The target is the probable flagellum biosynthesis repressor protein FlbT from Rhodopseudomonas palustris.

Target sequence: MPLRVELKPFERIVIGQSVITNSDTRTTFLIDGDAPILREKDILTAETANTPVKRIYLCVQMMYLQNDIPAYQDLYLGFIKELIEAVPSFRETIEATSNHILSGNLYKALRELRPLIKREEELLSR

Starting antibody Fv, with its heavy chain (HC) and light chain (LC) each numbered sequentially: VH: EVQLVESGGGLVQPGGSLRLSCAASGFTFSNFTMNWVRQAPGKGLEWVGQIGRKARSYTTHYAESVKGRFTISRDDSKNSLYLQMNSLKTEDTAVYYCARHRNGGRAFAYWGQGTTVTVSS VL: DIVMTQTPLSLSVTPGQPASISCKSSQSLRSFFGFQYLNWVLQKPGQSPQRLIYEGSNRFSGVPDRFSGSGSGTDFTLKISRVEAEDVGVYYCMQSNSPYTFGQGTKLEIK

Structure prediction before any mutation:
Amino acid sequence: MPLRVELKPFERIVIGQSVITNSDTRTTFLIDGDAPILREKDILTAETANTPVKRIYLCVQMMYLQNDIPAYQDLYLGFIKELIEAVPSFRETIEATSNHILSGNLYKALRELRPLIKREEELLSR
Amino acid sequence: EVQLVESGGGLVQPGGSLRLSCAASGFTFSNFTMNWVRQAPGKGLEWVGQIGRKARSYTTHYAESVKGRFTISRDDSKNSLYLQMNSLKTEDTAVYYCARHRNGGRAFAYWGQGTTVTVSS
Amino acid sequence: DIVMTQTPLSLSVTPGQPASISCKSSQSLRSFFGFQYLNWVLQKPGQSPQRLIYEGSNRFSGVPDRFSGSGSGTDFTLKISRVEAEDVGVYYCMQSNSPYTFGQGTKLEIK
Repeated sequence: MPLRVELKPFERIVIGQSVITNSDTRTTFLIDGDAPILREKDILTAETANTPVKRIYLCVQMMYLQNDIPAYQDLYLGFIKELIEAVPSFRETIEATSNHILSGNLYKALRELRPLIKREEELLSR
Repeated sequence: EVQLVESGGGLVQPGGSLRLSCAASGFTFSNFTMNWVRQAPGKGLEWVGQIGRKARSYTTHYAESVKGRFTISRDDSKNSLYLQMNSLKTEDTAVYYCARHRNGGRAFAYWGQGTTVTVSS
Repeated sequence: DIVMTQTPLSLSVTPGQPASISCKSSQSLRSFFGFQYLNWVLQKPGQSPQRLIYEGSNRFSGVPDRFSGSGSGTDFTLKISRVEAEDVGVYYCMQSNSPYTFGQGTKLEIK
């Protein structure tokens, strides 16, 4: 089933290796294929990945968008080690994330990390 | 423990050919893009080209100065990187290094010791 | 090709004093994802090049903390807070968007 996408004016989306910026009007289209897709709201950059969990998310994001687990694997392992040492209660979610990566389900790994980012933000706002 | 060892350098006449090798050890070679960089005597560093991983279909890129004359290849089963140099010119005289990307990036985390190519009549 | 311009090309420093090297690119080196594709490499006399800084400001493991990188976009700086005798060599910036290009090099000497 093709994925239906609606972009707001100037909204960005990453499809495969390309960054697409919408024009000044709302656009709707269908995507048929296997390329990785992330909406602007789901994208982190080096600047916005300013917490430990967000750095892990960015690492997995790049694995997903580039279809390239080996390029980022050691960086990921280092980040999760540091996170679990600092916040042991995040271990279960990190283990689930890691299992998704091992099985090649990188989008699911990103989805697993989203609630963790929210939990981290709650910790840091106290 | 990561090691990169270049070989195959030597003296060759202009218009000649030479094949360089880089033997890799201490890491999973097939997981990394590999690069050739050269340095003419008394000069700075110049990137020659690269070859991607199997996951990138072994895509190659070359500096303009060597396009059409140099070919980069790899054999992942032998942990080896190659540079085939044809139609050599005196300006190709240099020490040739192989270099490996860092994990998760494009910086060169490891460099070999280099092999010297001299193109002279 | 992206042109990389280093200044100064030569630098003579008293031991214990700071040093600063500028690197400017003809195009922005920032990716959409915010990675700065600017790297610093040191070549000590008679040696192969060795890694120093990746992505503008990150030290490789084993690089002393007296080395720091800064900058973004087109303007980058390498600083050595207290120059030591072992820091002698030629410093190169390199941009890593294909085709990769190096700056001309900055020779650091002790006076």

All structures and outcomes here are computed predictions, and none has been tested by experiment.

## Trial 1: HC R53H+N103S

In the starting design, which is the first parent sequence, HC Arg53 forms a salt bridge with FlbT Asp68, while HC Asn103 rests against FlbT Asp74 and hydrogen-bonds to it. With both replaced, predicted affinity falls, so the parent sequence stays.

HC His53 hydrogen-bonds to FlbT Asp68 and leans on FlbT Pro70, and HC Ser103 bonds to the backbone of FlbT Ala71. Losing the salt bridge or the Asp74 contact could be responsible, but this trial cannot separate them.

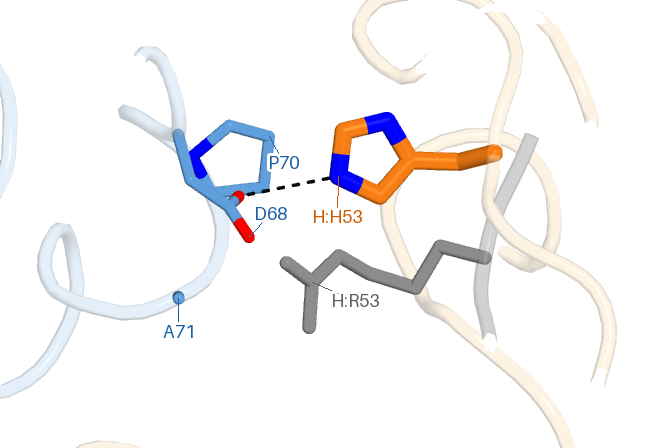
HC R53H, with the old side chain in gray, the new one in orange, and FlbT Asp68, Pro70 and Ala71 in blue. Each close-up shows one of several predicted models, with close polar atoms joined by dashes; only those that persist from model to model count as bonds in the text.

## Trial 2: HC F108L

HC Phe108, in CDR-H3, has no lasting contact with the target. Predicted affinity is probably lower with leucine, and the substitution is dropped.

Leucine does not engage FlbT either, yet contacts change elsewhere. Although a few new ones appear, HC Asn103 leaves FlbT Asp74, and HC Arg56 loses its salt bridge to FlbT Asp68. The aromatic ring may help position the binding loops from behind.

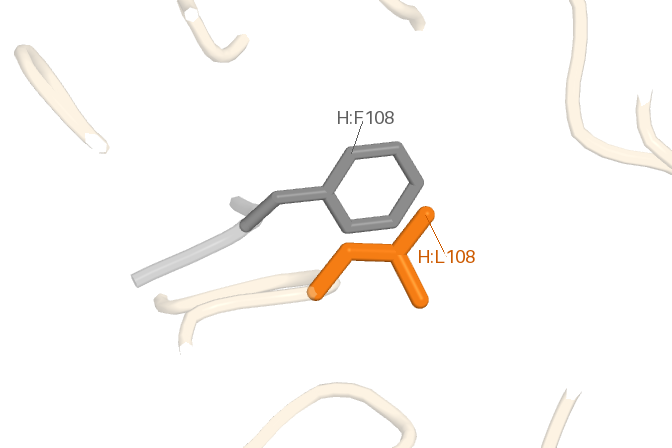
HC F108L, with no FlbT residue near enough to be drawn.

## Trial 3: HC R56K+N103S

HC Arg56 lies against FlbT Gln66, hydrogen-bonds to its backbone and pairs with FlbT Asp68. It becomes lysine, while HC Asn103, the partner of FlbT Asp74, becomes serine. Predicted affinity is about the same, and the parent sequence is retained.

HC Lys56 keeps only the bond to the Gln66 backbone, and HC Ser103 again finds the backbone of FlbT Ala71. The substitutions could each be harmless, or their effects could cancel.

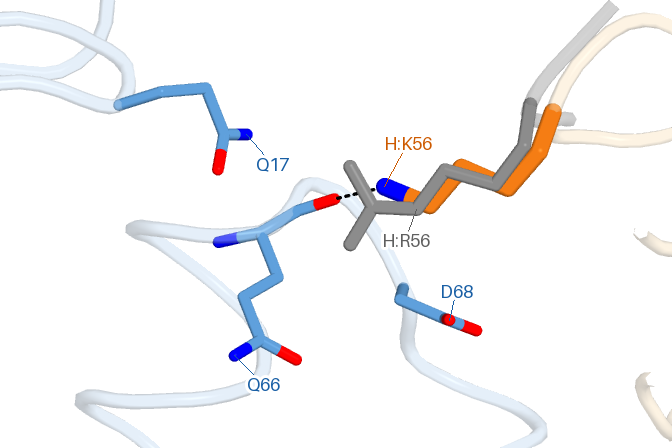
HC R56K beside FlbT Gln17, Gln66 and Asp68.

## Trial 4: HC N103S

Here the only residue replaced is HC Asn103, which hydrogen-bonds to FlbT Asp74. The substitution is strongly disfavored by the calculation and is not kept.

The modelled complex is too uncertain for its contacts to be read. The shorter serine may fail to reach Asp74 in this setting. Comparison with trials 1 and 3 suggests that HC His53 and HC Lys56 each offset some or all of its cost.

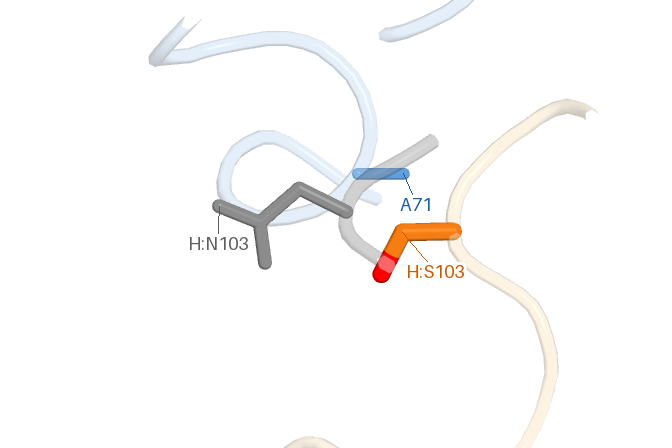
HC N103S near FlbT Ala71, with the old binder overlaid on the new pose.

## Trial 5: HC N103K

The same HC Asn103, next to FlbT Asp74, now becomes lysine. This is expected to hurt, so asparagine remains.

A positive charge near an aspartate looks attractive, but no reliable binding arrangement emerges to show such a pairing. One possibility is that lysine is too long for a place where CDR-H3 runs close to the target.

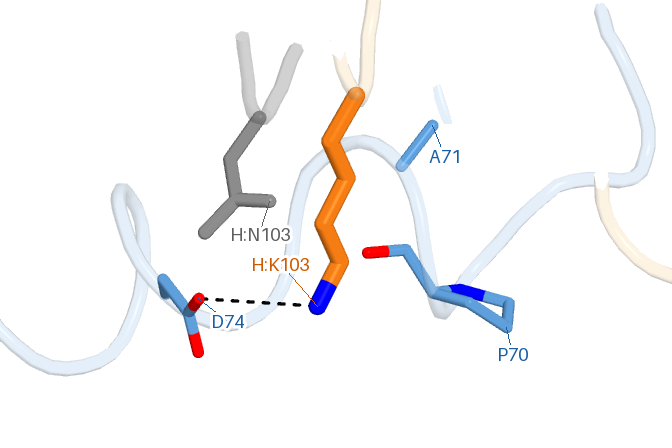
HC N103K with FlbT Pro70, Ala71 and Asp74.

## Trial 6: HC R53N+N103S

This pair replaces HC Arg53, the salt-bridge partner of FlbT Asp68, and HC Asn103, which contacts FlbT Asp74. Predicted affinity falls sharply, and neither substitution is carried forward.

The antibody cannot be placed with confidence. Trial 1 differs only in having histidine at HC position 53 and suffers less, which suggests that asparagine is the poorer stand-in for arginine.

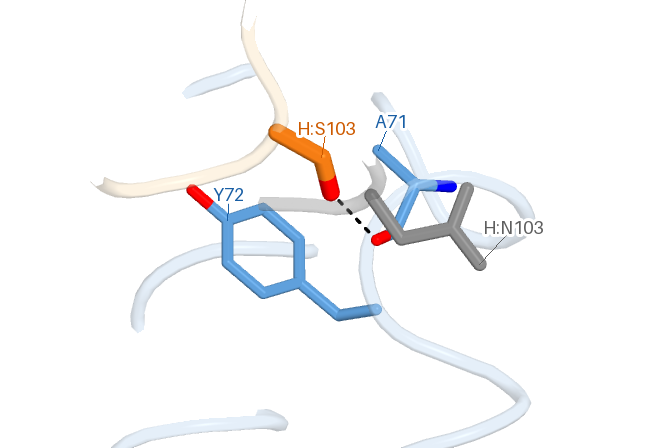
HC N103S near FlbT Ala71 and Tyr72, with the old binder superimposed on the new pose.

## Trial 7: HC N31D + LC R30L

HC Asn31 sits against FlbT Pro70, and LC Arg30 forms a salt bridge with FlbT Glu47. Predicted affinity is lower with the two substitutions, and the parent sequence stands.

HC Asp31 still touches Pro70, but LC Leu30 makes no lasting contact. The antibody shifts, bringing HC Arg53 to the backbone of FlbT Gln66 and Asn67 while breaking the HC Arg56 salt bridge and the hold of HC Asn103 on FlbT Asp74. Both substitutions make the binder less positive, which plausibly suits this acidic site poorly, though neither can be singled out.

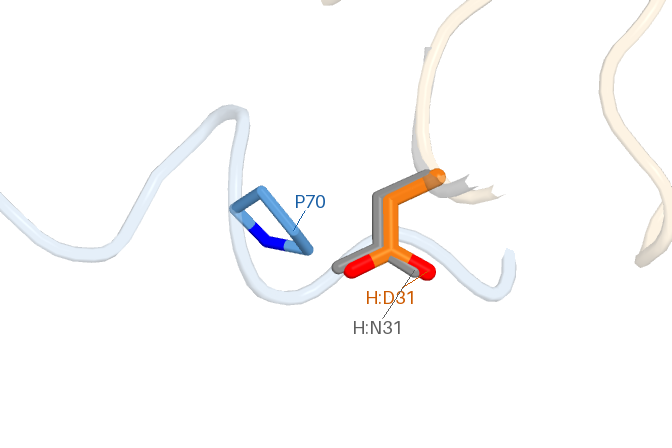
HC N31D beside FlbT Pro70, with the old binder overlaid on the new pose.

## Trial 8: HC R53N

HC Arg53, paired with FlbT Asp68, becomes asparagine with nothing else changed. The substitution is expected to hurt considerably and is discarded.

There is no trustworthy structure to inspect, but the result shows that asparagine is costly even without HC Ser103. This short, neutral side chain probably engages Asp68 poorly.

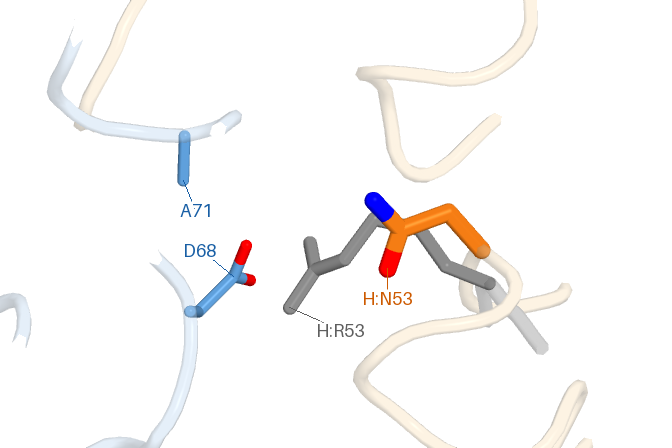
HC R53N with FlbT Asp68 and Ala71.

## Trial 9: HC R56K + LC F33N

LC Phe33 nestles among FlbT Val14, Ile43, Met62 and Leu65, and its backbone hydrogen-bonds to that of FlbT Ala46. It is replaced along with HC Arg56, which contacts FlbT Gln66 and Asp68. Predicted affinity is far lower, so the pair is rejected.

The new contacts cannot be assigned reliably. A small polar amide would cover this hydrophobic patch badly, making LC F33N the likelier cause, although it is not tested alone.

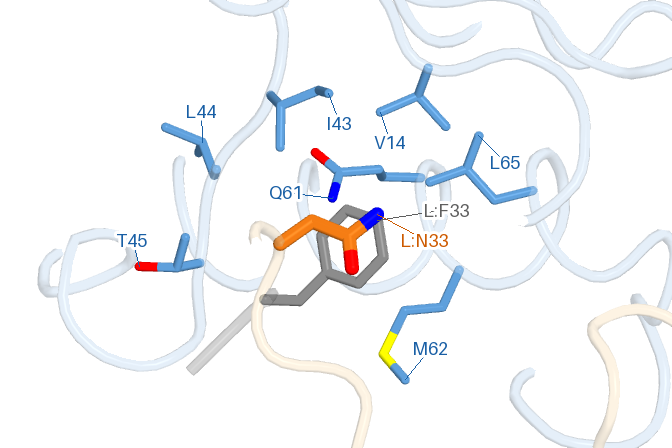
LC F33N among FlbT residues including Val14, Ile43, Met62 and Leu65.

## Trial 10: HC R56K + LC F33Q

Glutamine now replaces LC Phe33 on the same hydrophobic patch, and lysine again replaces HC Arg56 beside FlbT Gln66 and Asp68. This pair is also heavily disfavored by the calculation, leaving the parent sequence unchanged.

Again the binding arrangement is uncertain. The extra length of glutamine brings no rescue, which suggests that the patch needs a broad nonpolar surface.

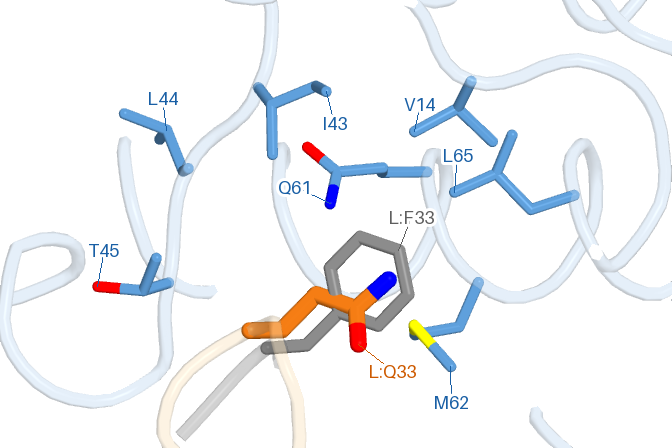
LC F33Q among FlbT residues including Val14, Ile43, Met62 and Leu65.

## Trial 11: HC R53H+R102K

HC Arg53 makes its salt bridge to FlbT Asp68, while HC Arg102 only grazes FlbT Leu75. Predicted affinity rises, and this variant becomes the parent sequence.

HC His53 hydrogen-bonds to Asp68, and HC Lys102 stays at the fringe. Next door, HC Asn103 gives up its original hydrogen bond to FlbT Asp74, gains bonds to the backbone of FlbT Pro70 and Ala71, and settles against FlbT Tyr72. The benefit may come from this reseating of CDR-H3, but it cannot be credited to either substitution alone.

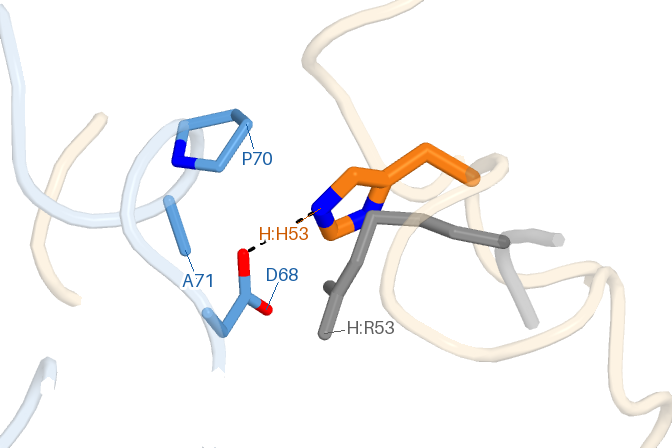
HC R53H with FlbT Asp68, Pro70 and Ala71.

## Trial 12: HC N103S + LC F32W

In the new parent sequence, HC Asn103 bonds to the backbone of FlbT Pro70, Ala71, Asp74 and Leu75. LC Phe32 lies against FlbT Arg12, Val19 and Ile43. Replacing both leaves predicted affinity essentially level, and the pair is not adopted.

HC Ser103 keeps the backbone bonds to Ala71 and Leu75, and LC Trp32 touches the same residues as phenylalanine. As in trial 3, a flat result could conceal opposing effects.

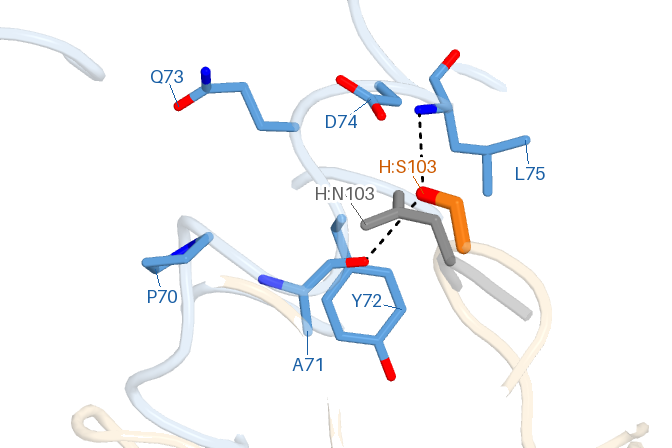
HC N103S along the FlbT stretch from Pro70 to Leu75.

## Trial 13: LC F32W

Only LC Phe32, the ring resting on FlbT Arg12, Val19 and Ile43, is changed. Tryptophan is expected to hurt, so phenylalanine stays.

The larger ring has the same neighbors, and HC Arg56 even gains a bond to the backbone of FlbT Gln66. The contacts do not explain the loss.

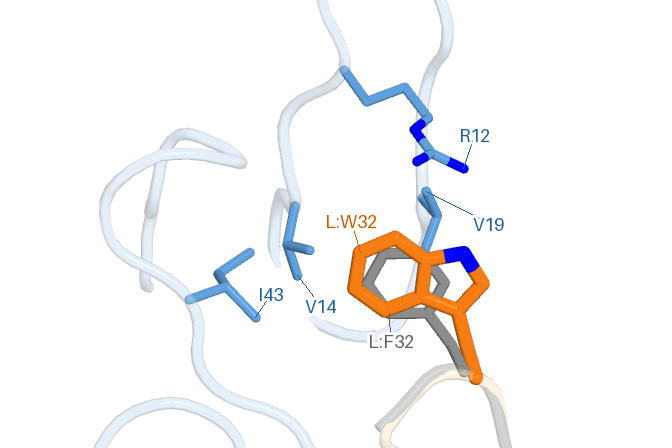
LC F32W with FlbT Arg12, Val14, Val19 and Ile43.

## Trial 14: HC N103S

HC Asn103, which bonds to the target backbone and touches FlbT Tyr72 and Asp74, becomes serine, now in the presence of HC His53 and Lys102. Predicted affinity is higher, and HC Ser103 joins the parent sequence.

Serine hydrogen-bonds to the backbone of FlbT Ala71, Asp74 and Leu75 and fits against the latter two, while LC Phe32 loses touch with FlbT Ile43. A small hydroxyl side chain may let the reseated loop lie snugly on the helix. The same substitution is strongly disfavored in trial 4, so its value depends on the surrounding sequence. In trial 12, LC Trp32 probably masks its benefit.

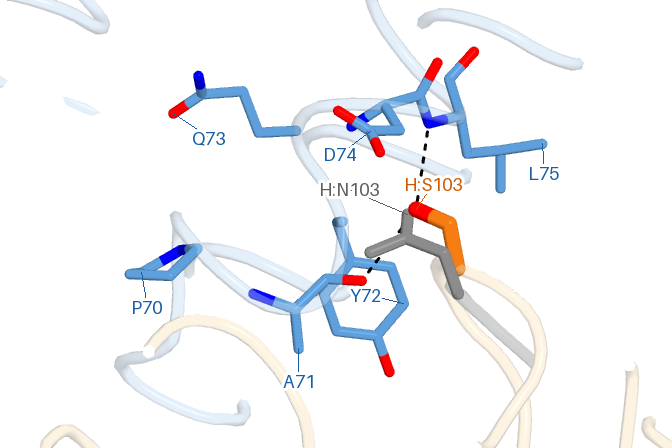
HC N103S beside FlbT Pro70, Ala71, Tyr72, Gln73, Asp74 and Leu75.

## Trial 15: HC F32Y+R56K

HC Phe32, in CDR-H1, only brushes FlbT Asp74. HC Arg56 lies against FlbT Gln66 and Asp68, with a hydrogen bond to the former and a salt bridge to the latter. The double substitution is favored by the calculation and is carried forward.

HC Tyr32 hydrogen-bonds to Asp74, presumably through its added hydroxyl. HC Lys56 releases Gln66 but preserves the salt bridge. The new hydrogen bond is a plausible source of the gain, though the lysine may also contribute.

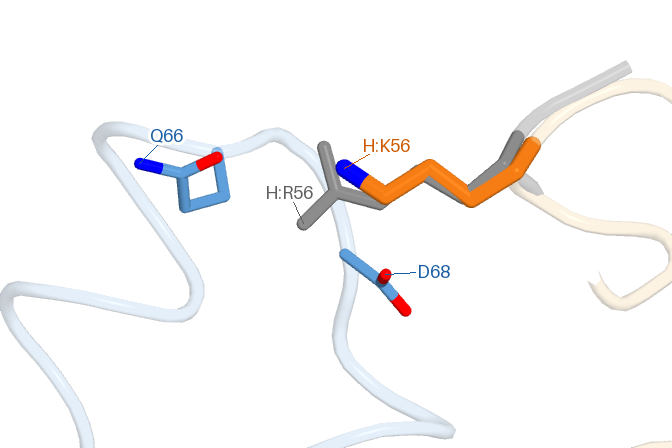
HC R56K beside FlbT Gln66 and Asp68.

## The resulting design

The best design overall carries HC F32Y+R53H+R56K+R102K+N103S and an unchanged LC. Its predicted affinity is far higher than that of the starting design, and its interface is modelled with confidence.

Final sequence: VH: EVQLVESGGGLVQPGGSLRLSCAASGFTFSNYTMNWVRQAPGKGLEWVGQIGHKAKSYTTHYAESVKGRFTISRDDSKNSLYLQMNSLKTEDTAVYYCARHKSGGRAFAYWGQGTTVTVSS VL: DIVMTQTPLSLSVTPGQPASISCKSSQSLRSFFGFQYLNWVLQKPGQSPQRLIYEGSNRFSGVPDRFSGSGSGTDFTLKISRVEAEDVGVYYCMQSNSPYTFGQGTKLEIK

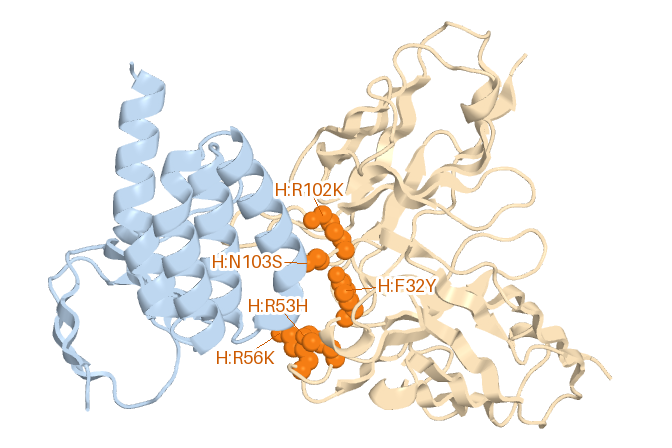
The whole final complex, with FlbT in pale blue, the antibody in pale orange and the side chains that differ from the start as orange spheres.

On the LC, the predictions favor phenylalanines over the hydrophobic surface of FlbT. LC Phe33 covers FlbT Val14, Ile43, Met62 and Leu65, LC Phe35 meets FlbT Ala46, Leu58 and Met62, and LC Phe32 lies on FlbT Arg12 and Val19. Beside them, the positive LC Arg30 pairs with FlbT Glu47.

On the HC, they favor hydrogen-bond donors and positive charge facing the target's aspartates: HC His53 and Lys56 at FlbT Asp68, and HC Tyr32 at FlbT Asp74. HC Asn31 and Ala55 rest on FlbT Pro70, while the small HC Ser103 and Gly104 bond to the helix backbone. That serine is favored only once HC R53H+R102K is in place.

The predictions argue against asparagine at HC position 53, lysine at HC position 103, tryptophan at LC position 32 and probably leucine at HC position 108. On the evidence of paired substitutions only, they also discourage polar amides at LC position 33, and adding an acid at HC position 31 while removing the charge of LC Arg30.